# Substitutions in a minibinder against a Polyangium immunity protein 63 domain

The target is an immunity protein 63 domain-containing protein from Polyangium, possibly represented here by a single domain.

Target sequence: MDGSIVARLRALVEEGKGETIGTARFFPLVTLDSGARVGLDGEGRFVLARAEGDTIVVYTAEDAHVFHEVLEWKRSLFDDTLEDAARALGLSAVEVSFAFPVSGIVRAVLAKNMHYTTRLALAWLRPSELRDVQDDLRRVAEDRQLPTTLRDFAQRLLVP

Starting minibinder sequence: MTEEEALEKFMEVGEKFVKTVGSKGRVEAKDALYNAFYEFLAGEKEKARKEISDFVEKYPEVFKDFDVENLKDELEEVVEEYLENQ

A model of the two together, with the target as the first chain:
């Protein structure tokens, strides 16, 4: 996350802006269909606030799978919604959307090797993200237990 | 009918199953249905039906009045019709 974004979020915390969930400050950006909310904490980390309970999960590679519901959105709509919310906080929309951990979420979902969520993950990838997931795409393309449509899709996303 | 069209029909039959679990289990319910679809296609009928039952057991209060056996029968029929017309 860019240092100017972190500085802006800290200023918002000092102004008393955002929500308090447990001990964390939370700035919601996208509300998912379940009521879970993707947002930023006061340190500029992406977090998921669950719909029930007073819990926040900070994005890490180990917990990336927790964010899988974002993949049910059309990617362009998710990006536009995230960017609009970032602008409303006075943040650089491009920097926030570029920092969102799409590759990490996709990798975590592909590692689970489930048919529905694999389909969603493949559809979410953009050209700039493909280099980060080549090993995972190759594995999907070669997995004979997956349907031909998914294997062909993954094959088309491999870069030479 | 294509495999993709059969899957769409399968998911239409499974719509009540997905709605019953609600938004908290929606993604996982769809994974269960998708996995069952391809297991039925592979002729693994018992495995496919178990996939549905295993999901229901995670949410026993949610599915207490839901006719799971009828759903499994309807889902199986979608795939059998597809295979008969190949």
């Amino acid at each position: 996350m860019d240092g100017s974004i972190v500085a802006r979020l800290r200023a918002l915390v000092e102004e008393g802006k955002g929500e308090t969930i447990g001990t964390a400050r939370f700035f919601p950006l996208v509300t998912l269909d379940s009521g879970a909310r993707v947002g930023l904490d006061g340190e500029g980390r992406f977090v998921l606030a669950r719909a029930e309970g007073d819990t926040i999960v900070v994005y890490t590679a180990e917990d990336a799978h927790v964010f899988h519901e974002v993949l049910e959105w059309k990617r362009s709509l998710f990006d536009d919604t995230l960017e609009d919310a970032a602008r409303a906080l006075g943040l650089s929309a491009v920097e926030v959307s570029f920092a969102f951990p799409v590759s990490g979420i996709v990798r975590a979902v592909l590692a689970k090797n489930m048919h529905y969520t694999t389909r969603l993950a493949l559809a979410w990838l953009r050209p700039s993200e493909l280099r980060d997931v080549q090993d995972d795409l190759r594995r999907v393309a070669e997995d004979r237990q997956l349907p031909t449509t998914l294997r062909d899709f993954a094959q088309r996303l491999l870069v030479p | 009918m294509t495999e993709e069209e059969a899957l769409e029909k399968f998911m239409e039959v499974g719509e009540k199953f997905v709605k019953t679990v609600g938004s908290k289990g929606r993604v996982e319910a769809k994974d269960a249905l998708y996995n069952a679809f391809y297991e039925f296609l592979a002729g693994e009928k018992e495995k496919a039906r178990k996939e549905i039952s295993d999901f229901v057991e995670k949410y026993p209060e949610v599915f207490k009045d839901f006719d799971v056996e009828n759903l499994k029968d309807e889902l199986e029929e979608v795939v059998e019709e597809y295979l008969e017309n190949q």

Every structure described here is predicted, and every outcome is computed from the modelled interface rather than measured.

## Round 1: Y34R

Binder Y34, in helix 2, rests against target H115, Y116 and R119. Replacing it with arginine is predicted to destabilize the complex severely.

The variant cannot be placed on the target with confidence, so its contacts are unknown. Losing an aromatic ring and bringing a positive charge close to target R119 could both be costly. The starting design remains the template, the best design so far and the basis for the next substitutions.

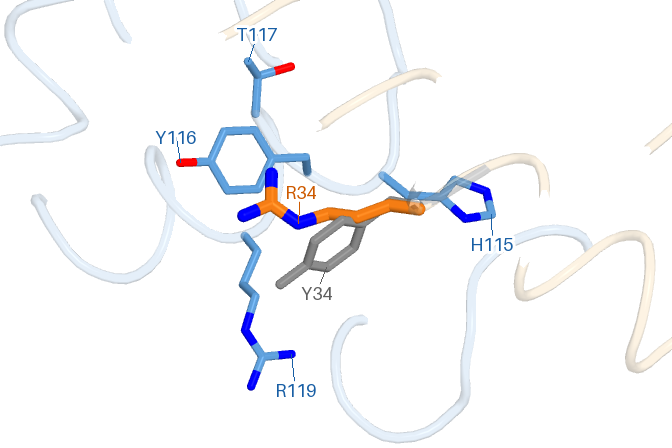
Y34R is laid onto the starting pose near target H115, Y116, T117 and R119, with the old side chain gray, the new one orange and target residues blue. Here and below, any dashes link polar atoms that lie close in one sampled model; the text counts only contacts that most of the models share.

## Round 2: V27I/Y34H

Both substitutions lie in helix 2, where V27 contacts target H68, E72 and Y116, and Y34 contacts target H115, Y116 and R119. The modelled interface improves, and the variant becomes the template.

I27 retains the valine's partners and also reaches target E69. H34 stays against target H115 and Y116 but leaves R119, while binder N35 gains a hydrogen bond to target H115. Isoleucine's extra carbon may fill the space more completely, and histidine preserves a flat ring, although this round cannot separate their contributions.

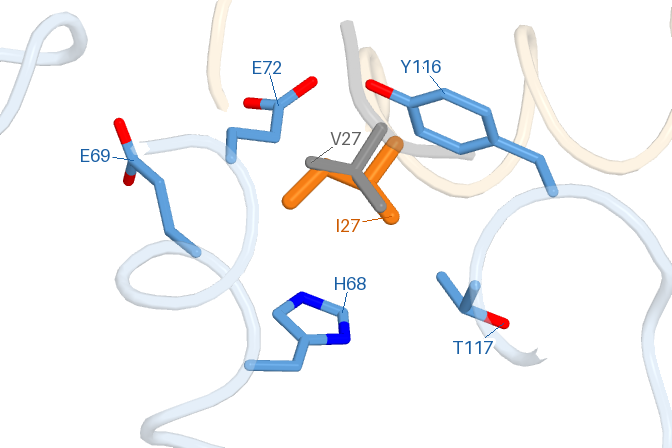
V27I is shown with target H68, E69, E72, Y116 and T117.

## Round 3: R26H

In helix 2, R26 forms salt bridges with target E69 and E72. With histidine in its place, the design ranks about the same, and the template is retained.

H26 makes a hydrogen bond to target E72 instead. Elsewhere, the hydrogen bonds from binder K30 to target Y116 and binder N35 to target H115 disappear, as does binder D31's packing against target Y116. The arginine's salt bridges appear dispensable, perhaps because a polar ring can still engage this acidic patch.

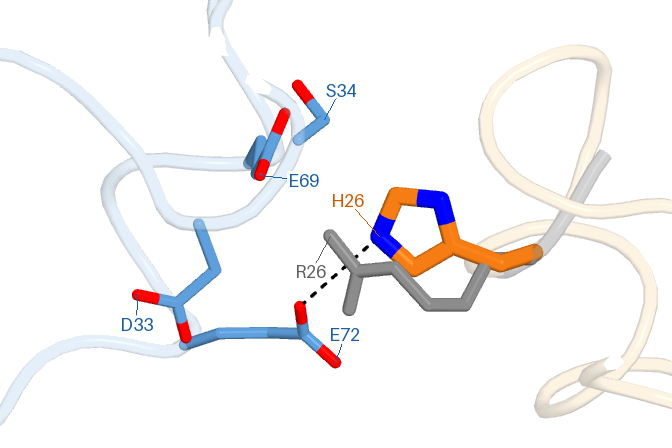
R26H is shown with target D33, S34, E69 and E72.

## Round 4: E3L/L7V

These helix 1 residues lie at the fringe of the interface, E3 grazing target T149 and L7 grazing target R119. The double variant is a poorer predicted binder and is set aside.

Neither new side chain holds a lasting contact with the target. Binder D31 loses its packing on target Y116, and binder H34 and N35 both lose interactions with target H115. Changes in helix 1 may therefore disturb how helix 2 sits, possibly because valine is shorter and less suited to helices than leucine.

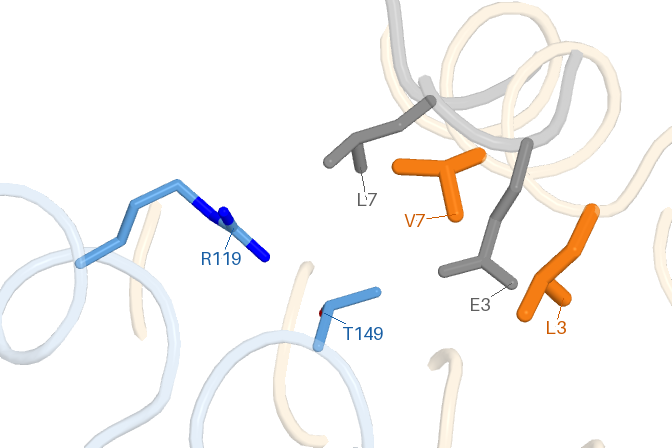
E3L and L7V are shown with target R119 and T149.

## Round 5: H34Y/V78L

H34, which lies against target H115 and Y116, reverts to tyrosine, while V78, in helix 4 and without a regular target partner, becomes leucine. The ranking is essentially unchanged, so the template keeps H34 and V78.

Y34 regains contact with target R119, binder N35 loses a hydrogen bond to target H115, and L78 stays off the interface. Either ring seems acceptable at position 34. This points toward V27I as the source of the gain in round 2, though V78L keeps the comparison from being clean.

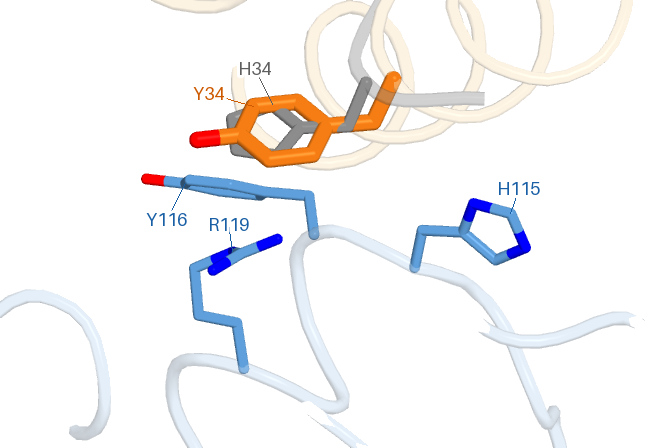
H34Y is shown with target H115, Y116 and R119.

## Round 6: I27E/D31E

I27 sits against target H68, E69, E72 and Y116. One helical turn along, D31 contacts target M114, Y116 and T117, hydrogen bonding to the backbone of the last two and to the T117 side chain. Making both glutamate is predicted to destabilize the complex, and neither substitution is kept.

E27 touches only target H68 and M114. E31 bonds to the target backbone from H115 to T117 but misses the threonine side chain. Other contacts shift: binder L7, M11 and K30 gain packing, while K30 and N35 lose hydrogen bonds and S23 leaves target S34. A carboxylate at position 27 is probably unwelcome beside target E69 and E72, and the longer acid at 31 may fit less precisely. Either could account for the loss.

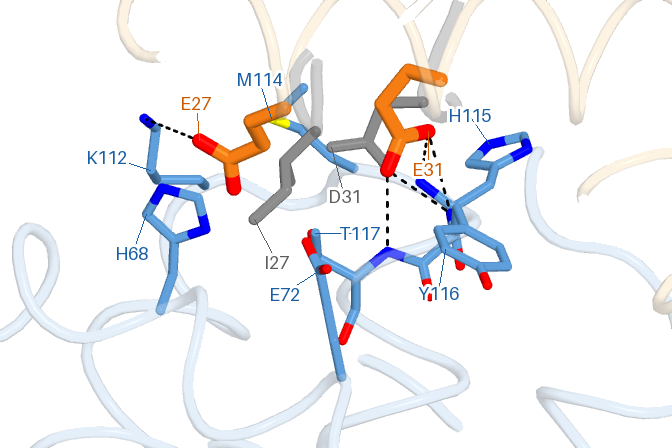
I27E and D31E are shown with target H68, E72, K112, M114, H115, Y116 and T117.

## Round 7: A36S/V56A

Neither A36 in helix 2 nor V56 in helix 3 has a persistent contact with the target. The variant is expected to be a stronger binder and takes over as the template.

S36 and A56 also stay clear of the target, while binder D31 loses packing on target Y116 and binder N35 loses a hydrogen bond to target H115. The contacts do not explain the gain; an adjustment within the binder's own fold is one possibility.

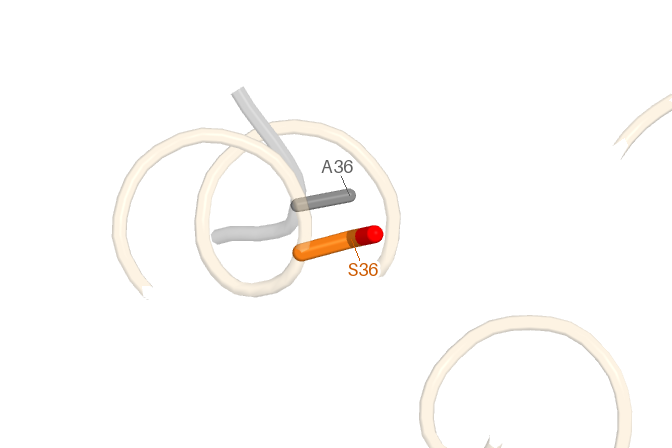
A36S is shown with no target residue close enough to be drawn.

## Round 8: Y38F/E39F

Y38, in helix 2, leans on target H115 and P147, whereas its neighbour E39 has no settled target contact. With phenylalanine at both positions the modelled interface deteriorates, and the template stands.

F38 keeps both of the tyrosine's partners, and F39 finds none. The contacts offer no clear cause, which might be the missing hydroxyl at 38 or the exchange of a charge for an unpartnered hydrophobic ring at 39.

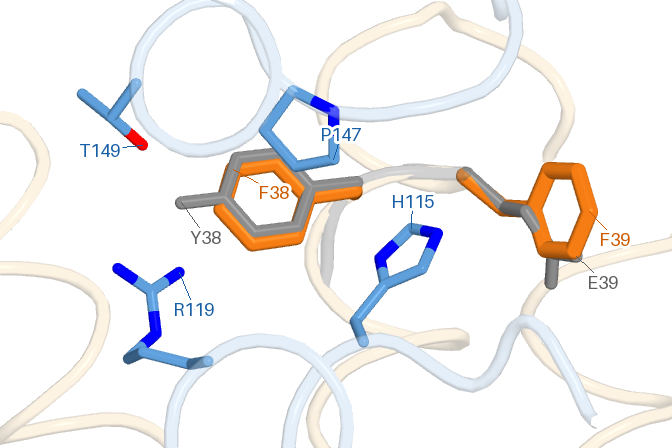
Y38F and E39F are shown with target H115, R119, P147 and T149.

## Round 9: R26Y/E28K

R26 pairs with target E69 and E72, and E28, also in helix 2, only brushes target H68. This combination ranks far worse and is discarded.

No reliable binding pose emerges. Because histidine is tolerated at 26, the loss of the arginine's salt bridges is unlikely to be the whole reason. The bulkier tyrosine may fit poorly, or the charge reversal at 28 may be unfavorable.

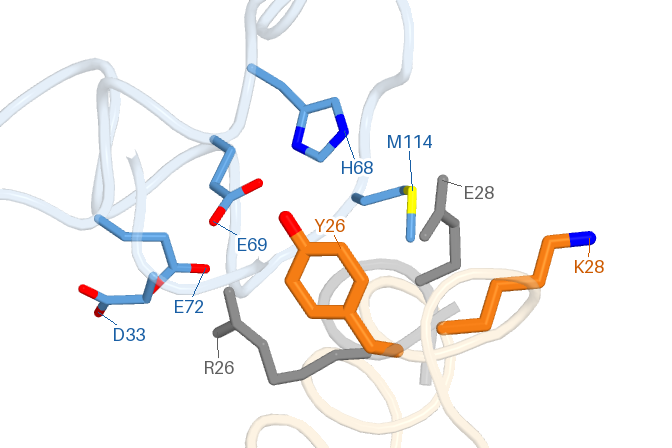
R26Y and E28K are shown with target D33, H68, E69, E72 and M114.

## Round 10: E4K/I27M

E4, in helix 1, forms a salt bridge with target R119, and I27 nestles among target H68, E69, E72 and Y116. The variant is expected to be a much weaker binder, so the template is unchanged.

K4 has no stable partner, and M27 keeps the isoleucine's contacts except for target Y116. Binder D31 picks up packing on that tyrosine, while binder H34 loses target H115. Lysine may be repelled by target R119, and flexible methionine may fill its site less well than a branched side chain. Their shares of the loss are unresolved.

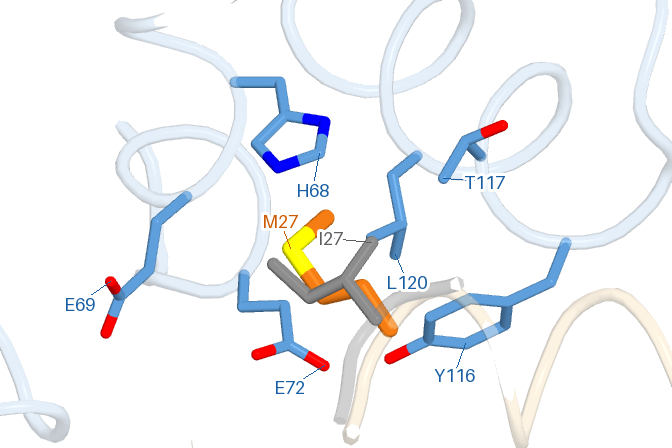
I27M is shown with target H68, E69, E72, Y116, T117 and L120.

## Round 11: E39F

E39, which holds no regular contact with the target, now becomes phenylalanine on its own. The result is a poorer predicted binder, and the glutamate stays.

F39 again makes no lasting target contact. Binder D31 gains packing on target Y116, but binder K24 loses its salt bridge to target E52. The effect is presumably indirect, with a hydrophobic ring gaining nothing from the target. E39F could thus explain round 8 without any penalty from Y38F.

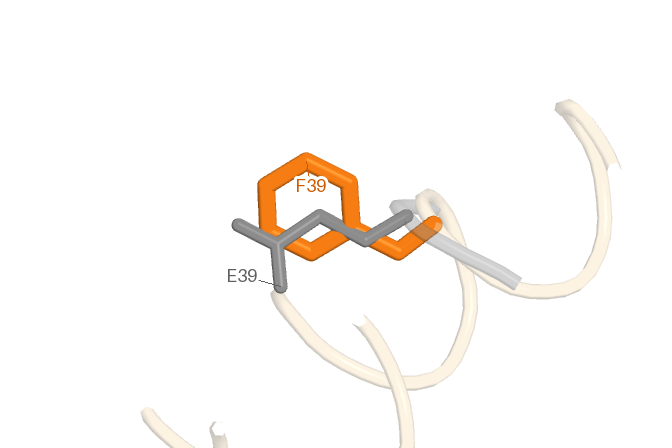
E39F is shown with no target residue near enough to be drawn.

## Round 12: K24E/E28D

Near the start of helix 2, K24 forms a salt bridge with target E52, and E28 lightly touches target H68. The substitutions are predicted to stabilize the complex, and both enter the template.

E24 switches partners to target R50, while D28 forms a salt bridge with target K112. Binder D31 also pairs with K112, and binder N35 gains packing on target M114. The shorter acid at 28 may position its charge better for the target lysine. That same lysine could help explain the poor result with E28K in round 9.

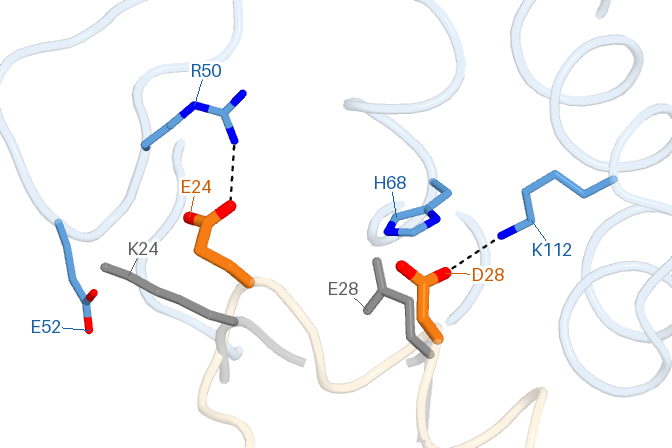
K24E and E28D are shown with target R50, E52, H68 and K112.

## Round 13: F10Y/E24K

F10, in helix 1, has no sustained target contact, while E24 pairs with target R50. Adding a hydroxyl to the first and restoring lysine at the second leaves the predicted stability much the same. The template retains F10 and E24.

Neither Y10 nor K24 engages the target consistently. Unless F10Y compensates, the bridge to target R50 contributes little, which suggests that E28D matters more than K24E in round 12.

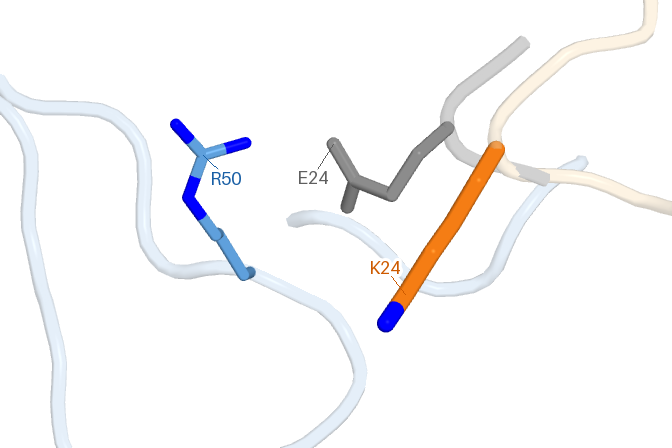
E24K is shown with target R50.

## Round 14: E51F

E51, in helix 3, makes only glancing contact with target M114. With phenylalanine there, the modelled interface improves, and the variant becomes the template.

F51 packs against target M114, and this gain belongs to a single substitution. An aromatic ring probably covers the nonpolar methionine side chain better than a carboxylate can. Unlike F39, this phenylalanine has a hydrophobic partner within reach.

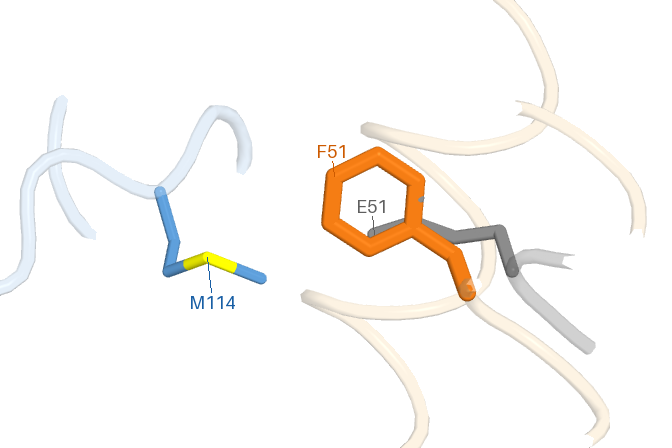
E51F is shown with target M114.

## Round 15: K30N/A32G

In helix 2, K30 forms a salt bridge with target E72 and lies along target Y116, while A32 just reaches target M114. The pair is predicted to destabilize the complex greatly and is not carried forward.

N30 still touches target Y116 but has no salt bridge, and G32 makes no steady contact. The losses spread: binder E24 leaves target R50, binder I27 leaves target Y116, and binder F51 leaves target M114. Asparagine lacks lysine's reach and charge, and glycine tends to loosen helices, so either or both may unsettle the main binding helix.

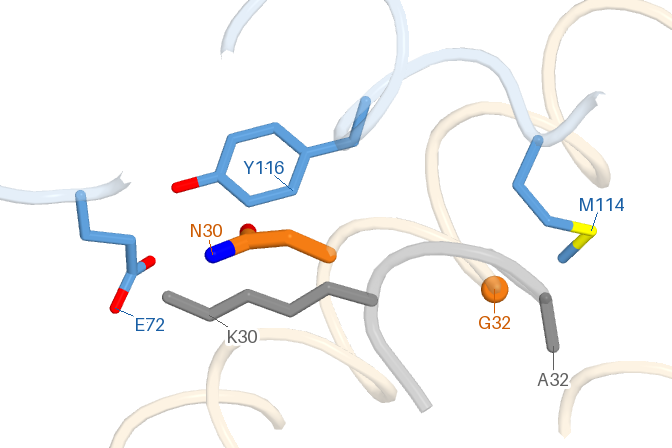
K30N and A32G are shown with target E72, M114 and Y116.

## The resulting design

The best design overall is the template from round 14, carrying K24E/V27I/E28D/Y34H/A36S/E51F/V56A. It ranks far better than the starting design, and its interface is predicted with confidence.

Final sequence: MTEEEALEKFMEVGEKFVKTVGSEGRIDAKDALHNSFYEFLAGEKEKARKFISDFAEKYPEVFKDFDVENLKDELEEVVEEYLENQ

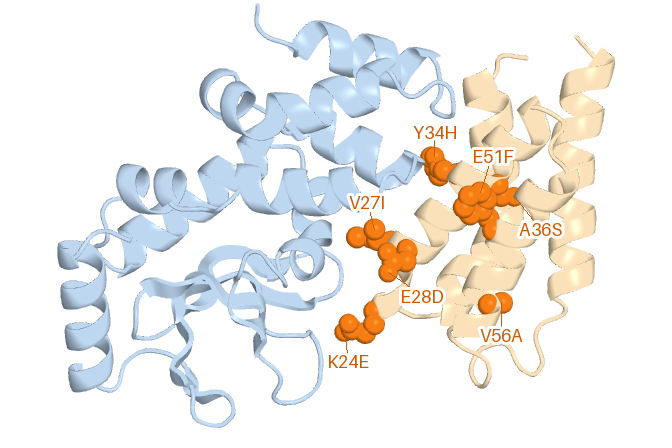
The final complex is shown with the target pale blue, the binder pale orange and the side chains that differ from the start as orange spheres.

## What the target wants from a binder

The predictions favor a helix laid across two target regions, H68 to E72 and K112 to T117. At binder position 27, they favor a branched hydrophobic residue, with isoleucine reaching target H68, E69, E72 and Y116. Binder K30 supplies a long, positive side chain for target E72. Aspartates at 28 and 31 pair with target K112, and D31 also hydrogen bonds to the backbone of target Y116 and T117.

Farther along, binder position 34 suits a ring, either histidine or tyrosine, against target Y116. Binder N35 bonds to the backbone of target H115, and Y38 covers target H115 and P147. From helix 3, phenylalanine at 51 provides a hydrophobic partner for target M114. Binder position 24 appears to accept either charge, and 26 accepts arginine or histidine.

The predictions disfavor arginine at binder position 34 and phenylalanine at 39. With less certainty, because these substitutions come in pairs, they also argue against lysine at 4 or 28, tyrosine at 26, glutamate or methionine at 27, a longer acid at 31, and asparagine at 30 or glycine at 32. Residues with little or no target contact deserve care too, since changes there can move the predicted outcome in either direction.